# Side-chain swaps in a minibinder against a helix-turn-helix regulator

The target was a helix-turn-helix transcriptional regulator from an uncultured Oscillibacter species.

Target sequence: MESPVMNIRQLREAKKMTQEELANRLGVKPPAVSKWERGLAYPRMDNVARMAQIFDTTMDVVMGLKPVSA

Starting binder sequence: SEEEELKKALRKAAKVIAKQMPKDVGKIALKAVERALKRGEYLLLTQYIIANLQYTIDDLEEKGEDDDKDTIKEAKNLKKQLEKWEKKLKAMQ

Predicted complex (target, then binder):
């Protein structure tokens, strides 16, 4: 089932990180990151928690439940 | 109330999902669920929790450990309950 588009691409690009770099830090394959960014799959909750730490933000921002800007 | 019943189901489901994570990661996840509940963003949270319950069920069934059978049953029941809530929430938009 398709997912809503999250803020992953915006947050990743703000850190000047490639999809491959993010995937490597999470221990997932690069196609997984691409699917999340295109809204084709939900990221696992532990990966969203780890992305929040990597991007220095909160999980609800990563999930798109809260906007990126302060 | 119906809202409190939904929040209770979402919290229970989040705990089932978070228990499968390292403790520090699980605490971050549970904190994020509480923030979403306070904001009242129930539909998106419900959809995300349903997807993650399915991931949890799949992971535990693949492991095949007898100690996880009660957890799998709980996760499946919560997923069905939340799917009913998802339909209600979509109808309210």
């Amino acid at each position: 089932m398709e997912s809503p588009v999250m803020n992953i691409r915006q947050l990743r690009e703000a850190k000047k990180m490639t999809q491959e770099e993010l995937a490597n830090r999470l221990g997932v394959k690069p196609p997984a990151v691409s699917k999340w960014e295109r809204g084709l799959a939900y990221p696992r909750m532990d990966n969203v928690a780890r992305m929040a730490q990597i991007f220095d933000t909160t999980m609800d921002v990563v999930m798109g439940l809260k906007p990126v800007s302060a | 109330s119906e809202e409190e019943e939904l929040k209770k189901a979402l919290r229970k489901a989040a705990k089932v999902i978070a228990k499968q994570m390292p403790k520090d990661v699980g605490k971050i996840a549970l904190k994020a669920v509480e923030r979403a509940l306070k904001r009242g963003e129930y539909l998106l949270l419900t959809q995300y929790i349903i997807a993650n319950l399915q991931y949890t069920i799949d992971d535990l069934e693949e492991k095949g450990e007898d100690d996880d059978k009660d957890t799998i049953k709980e996760a499946k029941n919560l997923k069905k309950q939340l799917e009913k809530w998802e339909k209600k929430l979509k109808a309210m938009q």

The structures and binding effects described here, however plausible, were computed rather than measured.

## Around the target's Arg44, Met45 and Met59

In the first trial, M21K/D59Q in the binder was predicted to disfavor binding. Lys21, in a loop, formed a salt bridge with the target's Asp46 but gave up methionine's packing against target Met45. On helix 3, neutral Gln59 lost the aspartate's salt bridge to target Arg44. The new charge pair apparently did not repay these losses, and the start remained the running best.

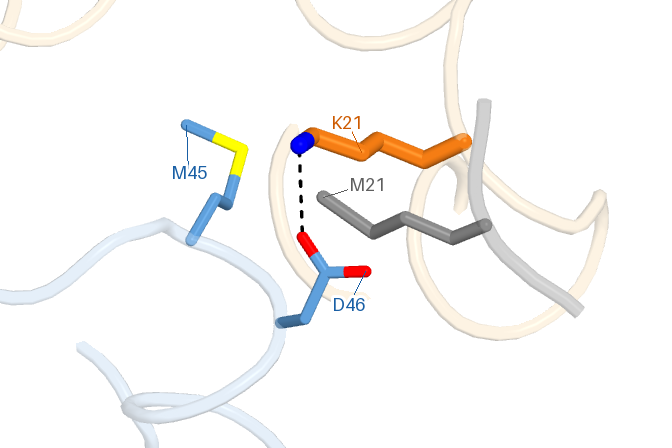
M21K beside target Met45 and Asp46, with the old side chain gray, the new one orange and target residues blue. Throughout, dashed lines are the polar contacts of just the one model drawn; the text goes by what most predictions agree on, which may be fewer bonds.

With A29V/Y55D, modelled binding weakened sharply. Val29, on helix 2, touched the target's Met45 and Met59, as alanine had. Asp55, on helix 3, paired with target Arg44 but lost the tyrosine's packing against target Tyr42 and its hydrogen bond to that residue's backbone. A charge may have been a poor substitute for the ring, though valine could share the blame.

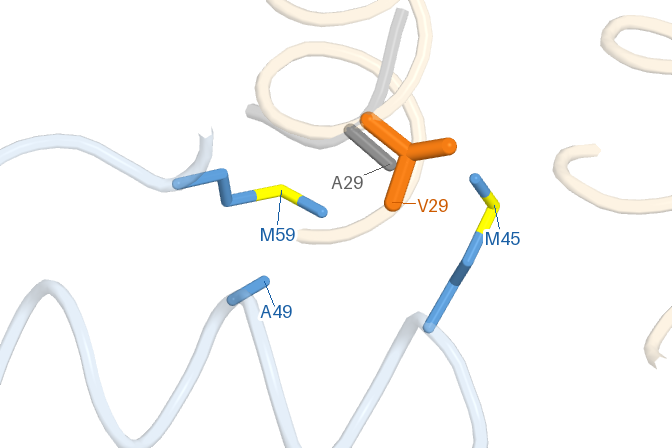
A29V with target Met45, Ala49 and Met59.

Edited by A29L/E41A, the binder was expected to bind more strongly. Leucine offered target Met45 and Met59 more nonpolar surface than alanine, which plausibly suited their flexible side chains. Binder loop position 41 only grazed target Leu65 before and after. Both swaps entered the running best.

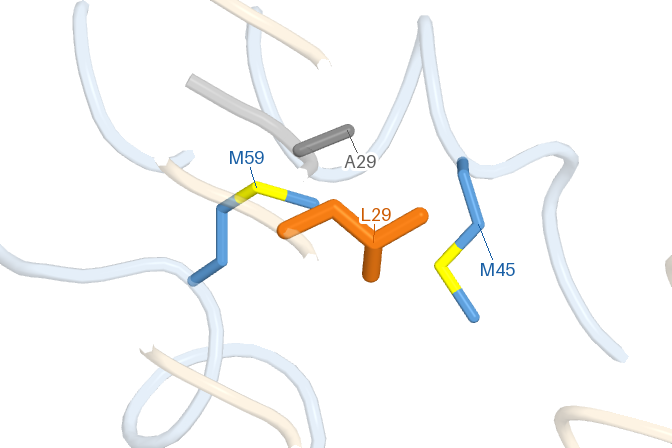
A29L with target Met45 and Met59.

## Helix 3 and its neighbors

The pair M21Q/L44P disfavored binding in the prediction and was dropped. Gln21 kept contact with target Met45 but not Asp46, while Pro44 kept target Leu65 but not Gly64. Proline lacks the backbone hydrogen that helices use for bonding, so it may also have unsettled helix 3.

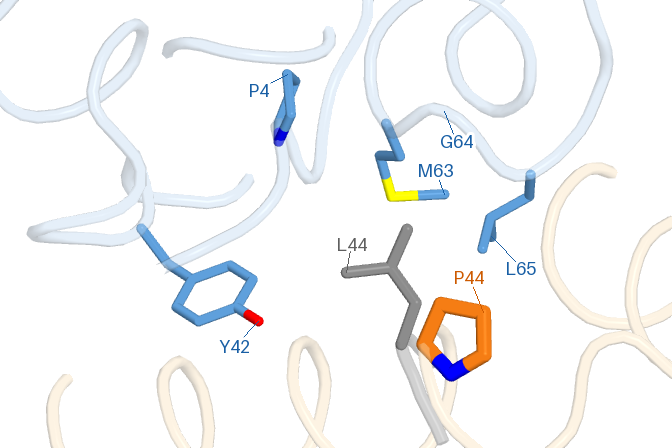
L44P with target Pro4, Tyr42, Met63, Gly64 and Leu65.

With N52E/D59Y, computed binding fell steeply, and neither swap was kept. The binder's Asn52 had hydrogen-bonded to the backbone of target Pro43 and Met45. An amide can both donate and accept, whereas charged glutamate only accepts, and it retained just the Met45 bond. Tyr59 also forfeited the salt bridge to target Arg44.

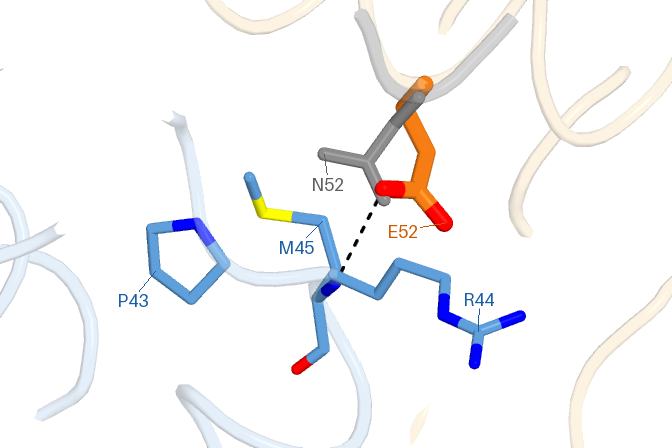
N52E with target Pro43, Arg44 and Met45.

Given I28D/Y48F, the binder was predicted to hold the target more tightly. Phe48 kept the tyrosine's packing among target Met6, Tyr42, Pro43, Met45 and Met63, without its hydrogen bond to the Met63 backbone. On helix 2, Asp28 largely withdrew from target Met59, which the binder's Ala32 now touched. These contacts did not clearly explain the gain. Both swaps were carried forward.

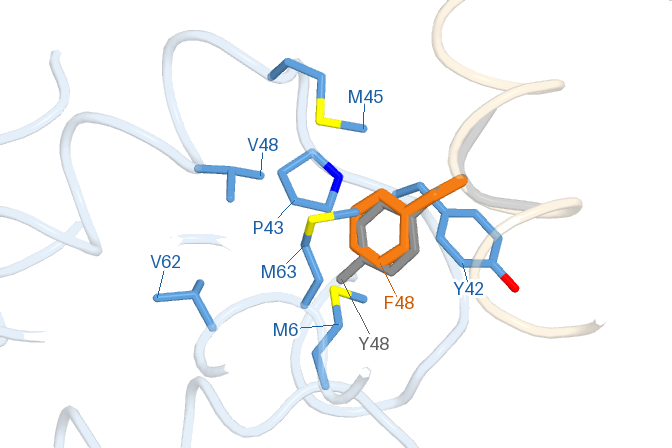
Y48F amid target residues including Met6, Tyr42, Met45 and Met63.

The swaps I17A/A36G had a neutral influence on predicted binding. Ala17, on helix 1, settled against target Met45, which isoleucine had only brushed, while Gly36 on helix 2 lost most of alanine's contact with target Leu65. These small shifts may have offset each other, and the running best stood.

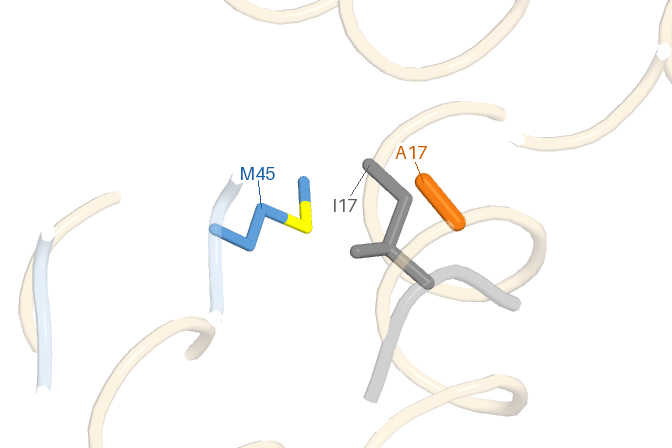
I17A with target Met45.

With M21L/F48I, modelled binding improved. Leu21 stayed against target Met45 and left Asp46. Ile48 held target Met6, Tyr42 and Met63 but no longer reached Pro43 or Met45, and the binder's Val25 picked up target Ala49. The nonpolar side chains perhaps fitted more comfortably despite their shorter reach, though neither could be credited alone. Both joined the running best.

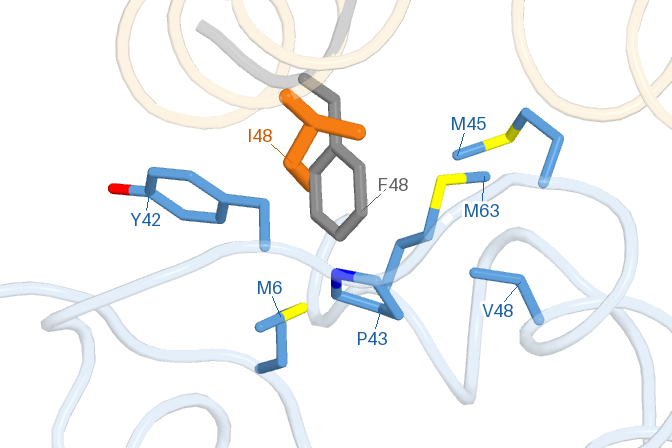
F48I with target Met6, Tyr42, Pro43, Met45, Val48 and Met63.

## Facing the target's Tyr42 loop and Met63

Once edited by L44Y/Y55Q, the binder was expected to bind far less strongly. Tyr44 added hydrogen bonds to the backbone of target Val5 and Met63 but lost leucine's packing on Val5. Gln55 kept the bond to the target's Tyr42 backbone, yet lay against Tyr42 instead of Arg44. The added bonds seemingly could not offset the altered packing, and the pair was discarded.

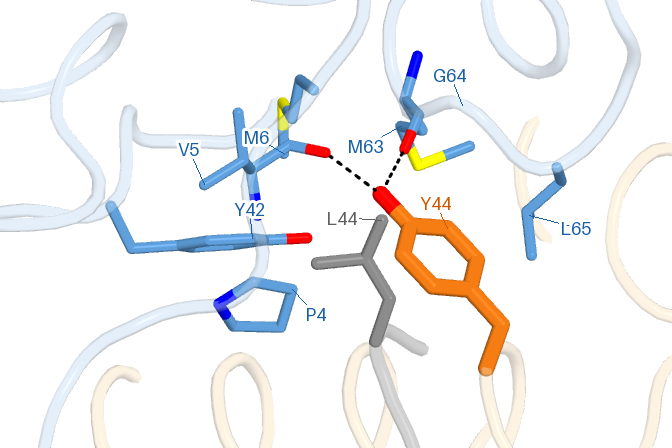
L44Y amid target residues including Pro4, Val5, Met63 and Leu65.

Introducing N52R/Q93M strongly disfavored predicted binding, and the running best stayed. The binder's terminal Gln93 had only skimmed target Pro4, so losing Asn52's bonds to the target backbone was the likelier cause. The complex could not be modelled reliably, however, leaving the new contacts unknown.

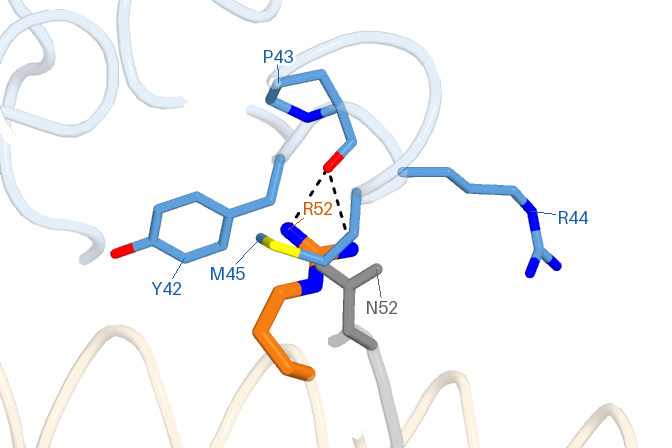
N52R with target Tyr42, Pro43, Arg44 and Met45.

With L37F/I48H, computed binding held steady. Binder position 37, on helix 2, made no lasting target contact in either form. His48 kept isoleucine's partners, added target Met45 and hydrogen-bonded to the target's Met63 backbone. The site thus seemed to tolerate a polar ring with a bonding partner. Neither swap was adopted.

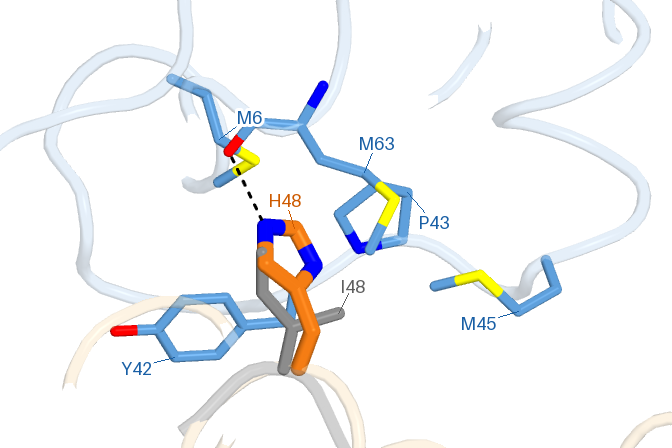
I48H with target Met6, Tyr42, Pro43, Met45 and Met63.

Carrying R35K/I48V, the binder was predicted to bind less strongly, and both swaps were set aside. Lys35, on helix 2, preserved arginine's salt bridge to target Asp60. Valine, one carbon smaller than isoleucine, still touched target Tyr42 but fell short of Met6 and Met63, making lost packing the probable cause.

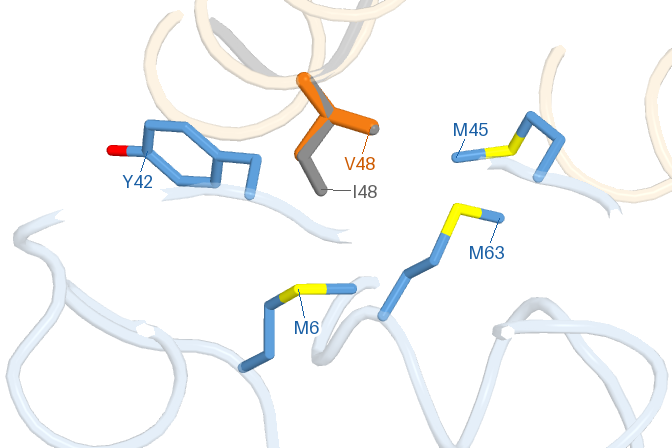
I48V with target Met6, Tyr42, Met45 and Met63.

The combination I48M/N52F heavily disfavored modelled binding and was not retained. Met48 preserved isoleucine's contacts and added target Leu65. Phe52 lay against target Tyr42, Met45 and Met63, but its ring could not replace asparagine's hydrogen bonds to the target backbone, which probably mattered more.

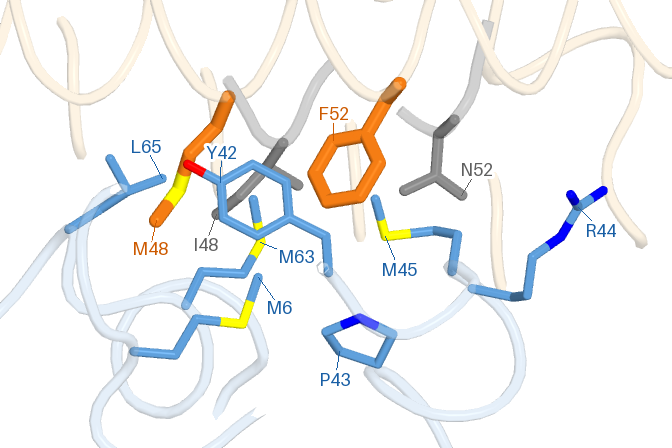
I48M/N52F amid target residues including Tyr42, Pro43, Met45 and Met63.

## Helix 2 and the adjoining loop

With R39M/A41W, predicted binding stayed about level. Met39 gave up arginine's hydrogen bond to the target's Leu65 backbone and its contact with Lys66. The bulky Trp41 still touched target Leu65 and extended to Met1 and Glu2. Either the changes balanced or this edge contributed little, and the running best was unchanged.

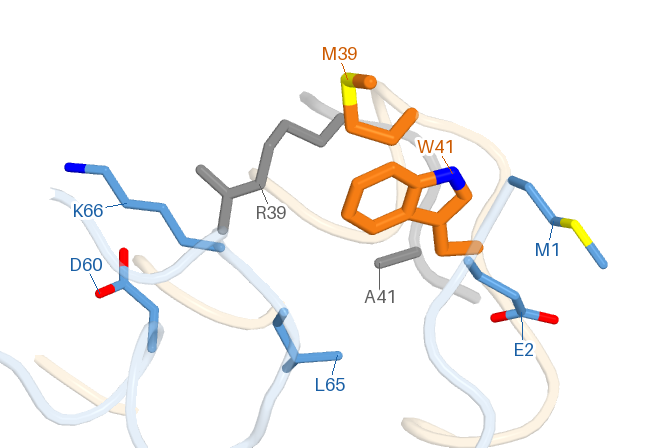
R39M/A41W with target Met1, Glu2, Asp60, Leu65 and Lys66.

After L29V/A51V, the binder was expected to bind much more weakly, so the pair was dropped. Val29 still met target Met45 and Met59, and Val51 on helix 3 still met target Tyr42, so the contacts explained little. Valine branches close to the backbone and suits helices less well than leucine or alanine, which could have hurt at either site.

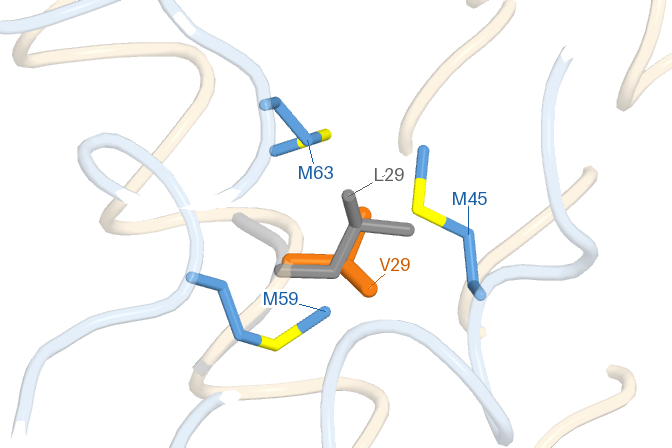
L29V with target Met45, Met59 and Met63.

The swaps D28N/A36L were neutral for computed binding and were not kept. Asn28, like aspartate, scarcely reached target Met59. Leu36 extended beyond alanine's contact with target Leu65 to Asp60 and Met63, but the binder's Ala41 lost touch with Leu65. The extra bulk may simply have redistributed the packing.

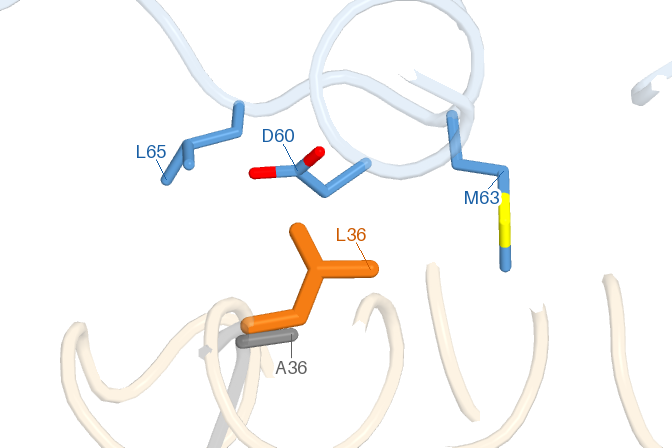
A36L with target Asp60, Met63 and Leu65.

## Beside the target's Pro43 and Arg44

With N52R/D59Q, modelled binding weakened greatly, leaving the running best in place. Arg52 bonded to the backbone of target Pro43 but not Met45, consistent with a side chain that donates hydrogen bonds without accepting them. Gln59 again lost the salt bridge to target Arg44, so either swap could have contributed.

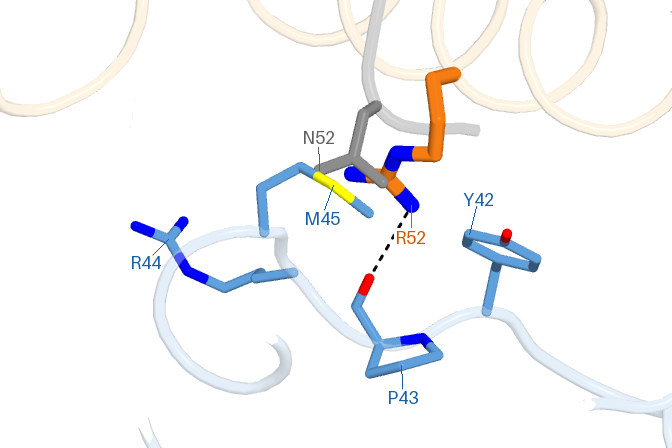
N52R with target Tyr42, Pro43, Arg44 and Met45.

## The whole interface

The best design overall carried M21L/I28D/A29L/E41A/Y48I relative to the start. It was predicted to bind far better, with a confidently modelled interface.

Final binder sequence: SEEEELKKALRKAAKVIAKQLPKDVGKDLLKAVERALKRGAYLLLTQIIIANLQYTIDDLEEKGEDDDKDTIKEAKNLKKQLEKWEKKLKAMQ

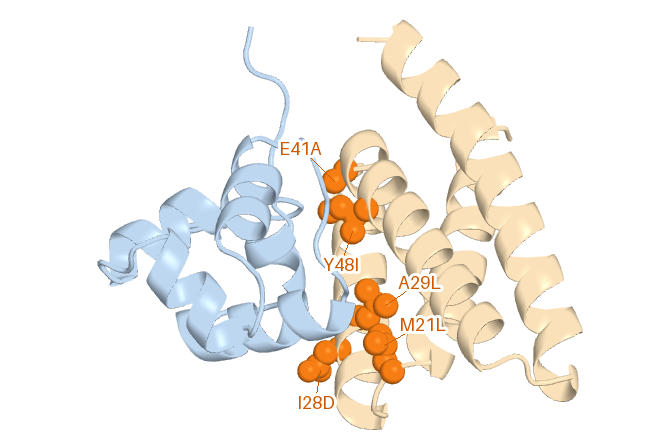
The final complex, with the target pale blue, the binder pale orange and side chains that differ from the start as orange spheres.

Because the swaps came in pairs, preferences at single positions remained inferences. Along the target's stretch from Tyr42 to Met45, the predictions favored keeping the binder's Asn52 as a small donor and acceptor for backbone hydrogen bonds, Tyr55 for both bonding and packing, and Asp59 as an acidic partner for target Arg44.

Against the target's methionines, they favored nonpolar side chains of sufficient reach: leucine at binder positions 21 and 29, and isoleucine at 48, where histidine was also tolerated. The binder's Leu44 covered target Val5 and Leu65, and its small Ala51 sat against target Tyr42. Binder positions 17, 28, 36, 37, 39 and 41 appeared more forgiving.

The predictions went against designs that replaced the binder's Asn52, Tyr55 or Asp59, made position 21 polar, put proline or tyrosine at 44, or placed valine at 29, 48 or 51.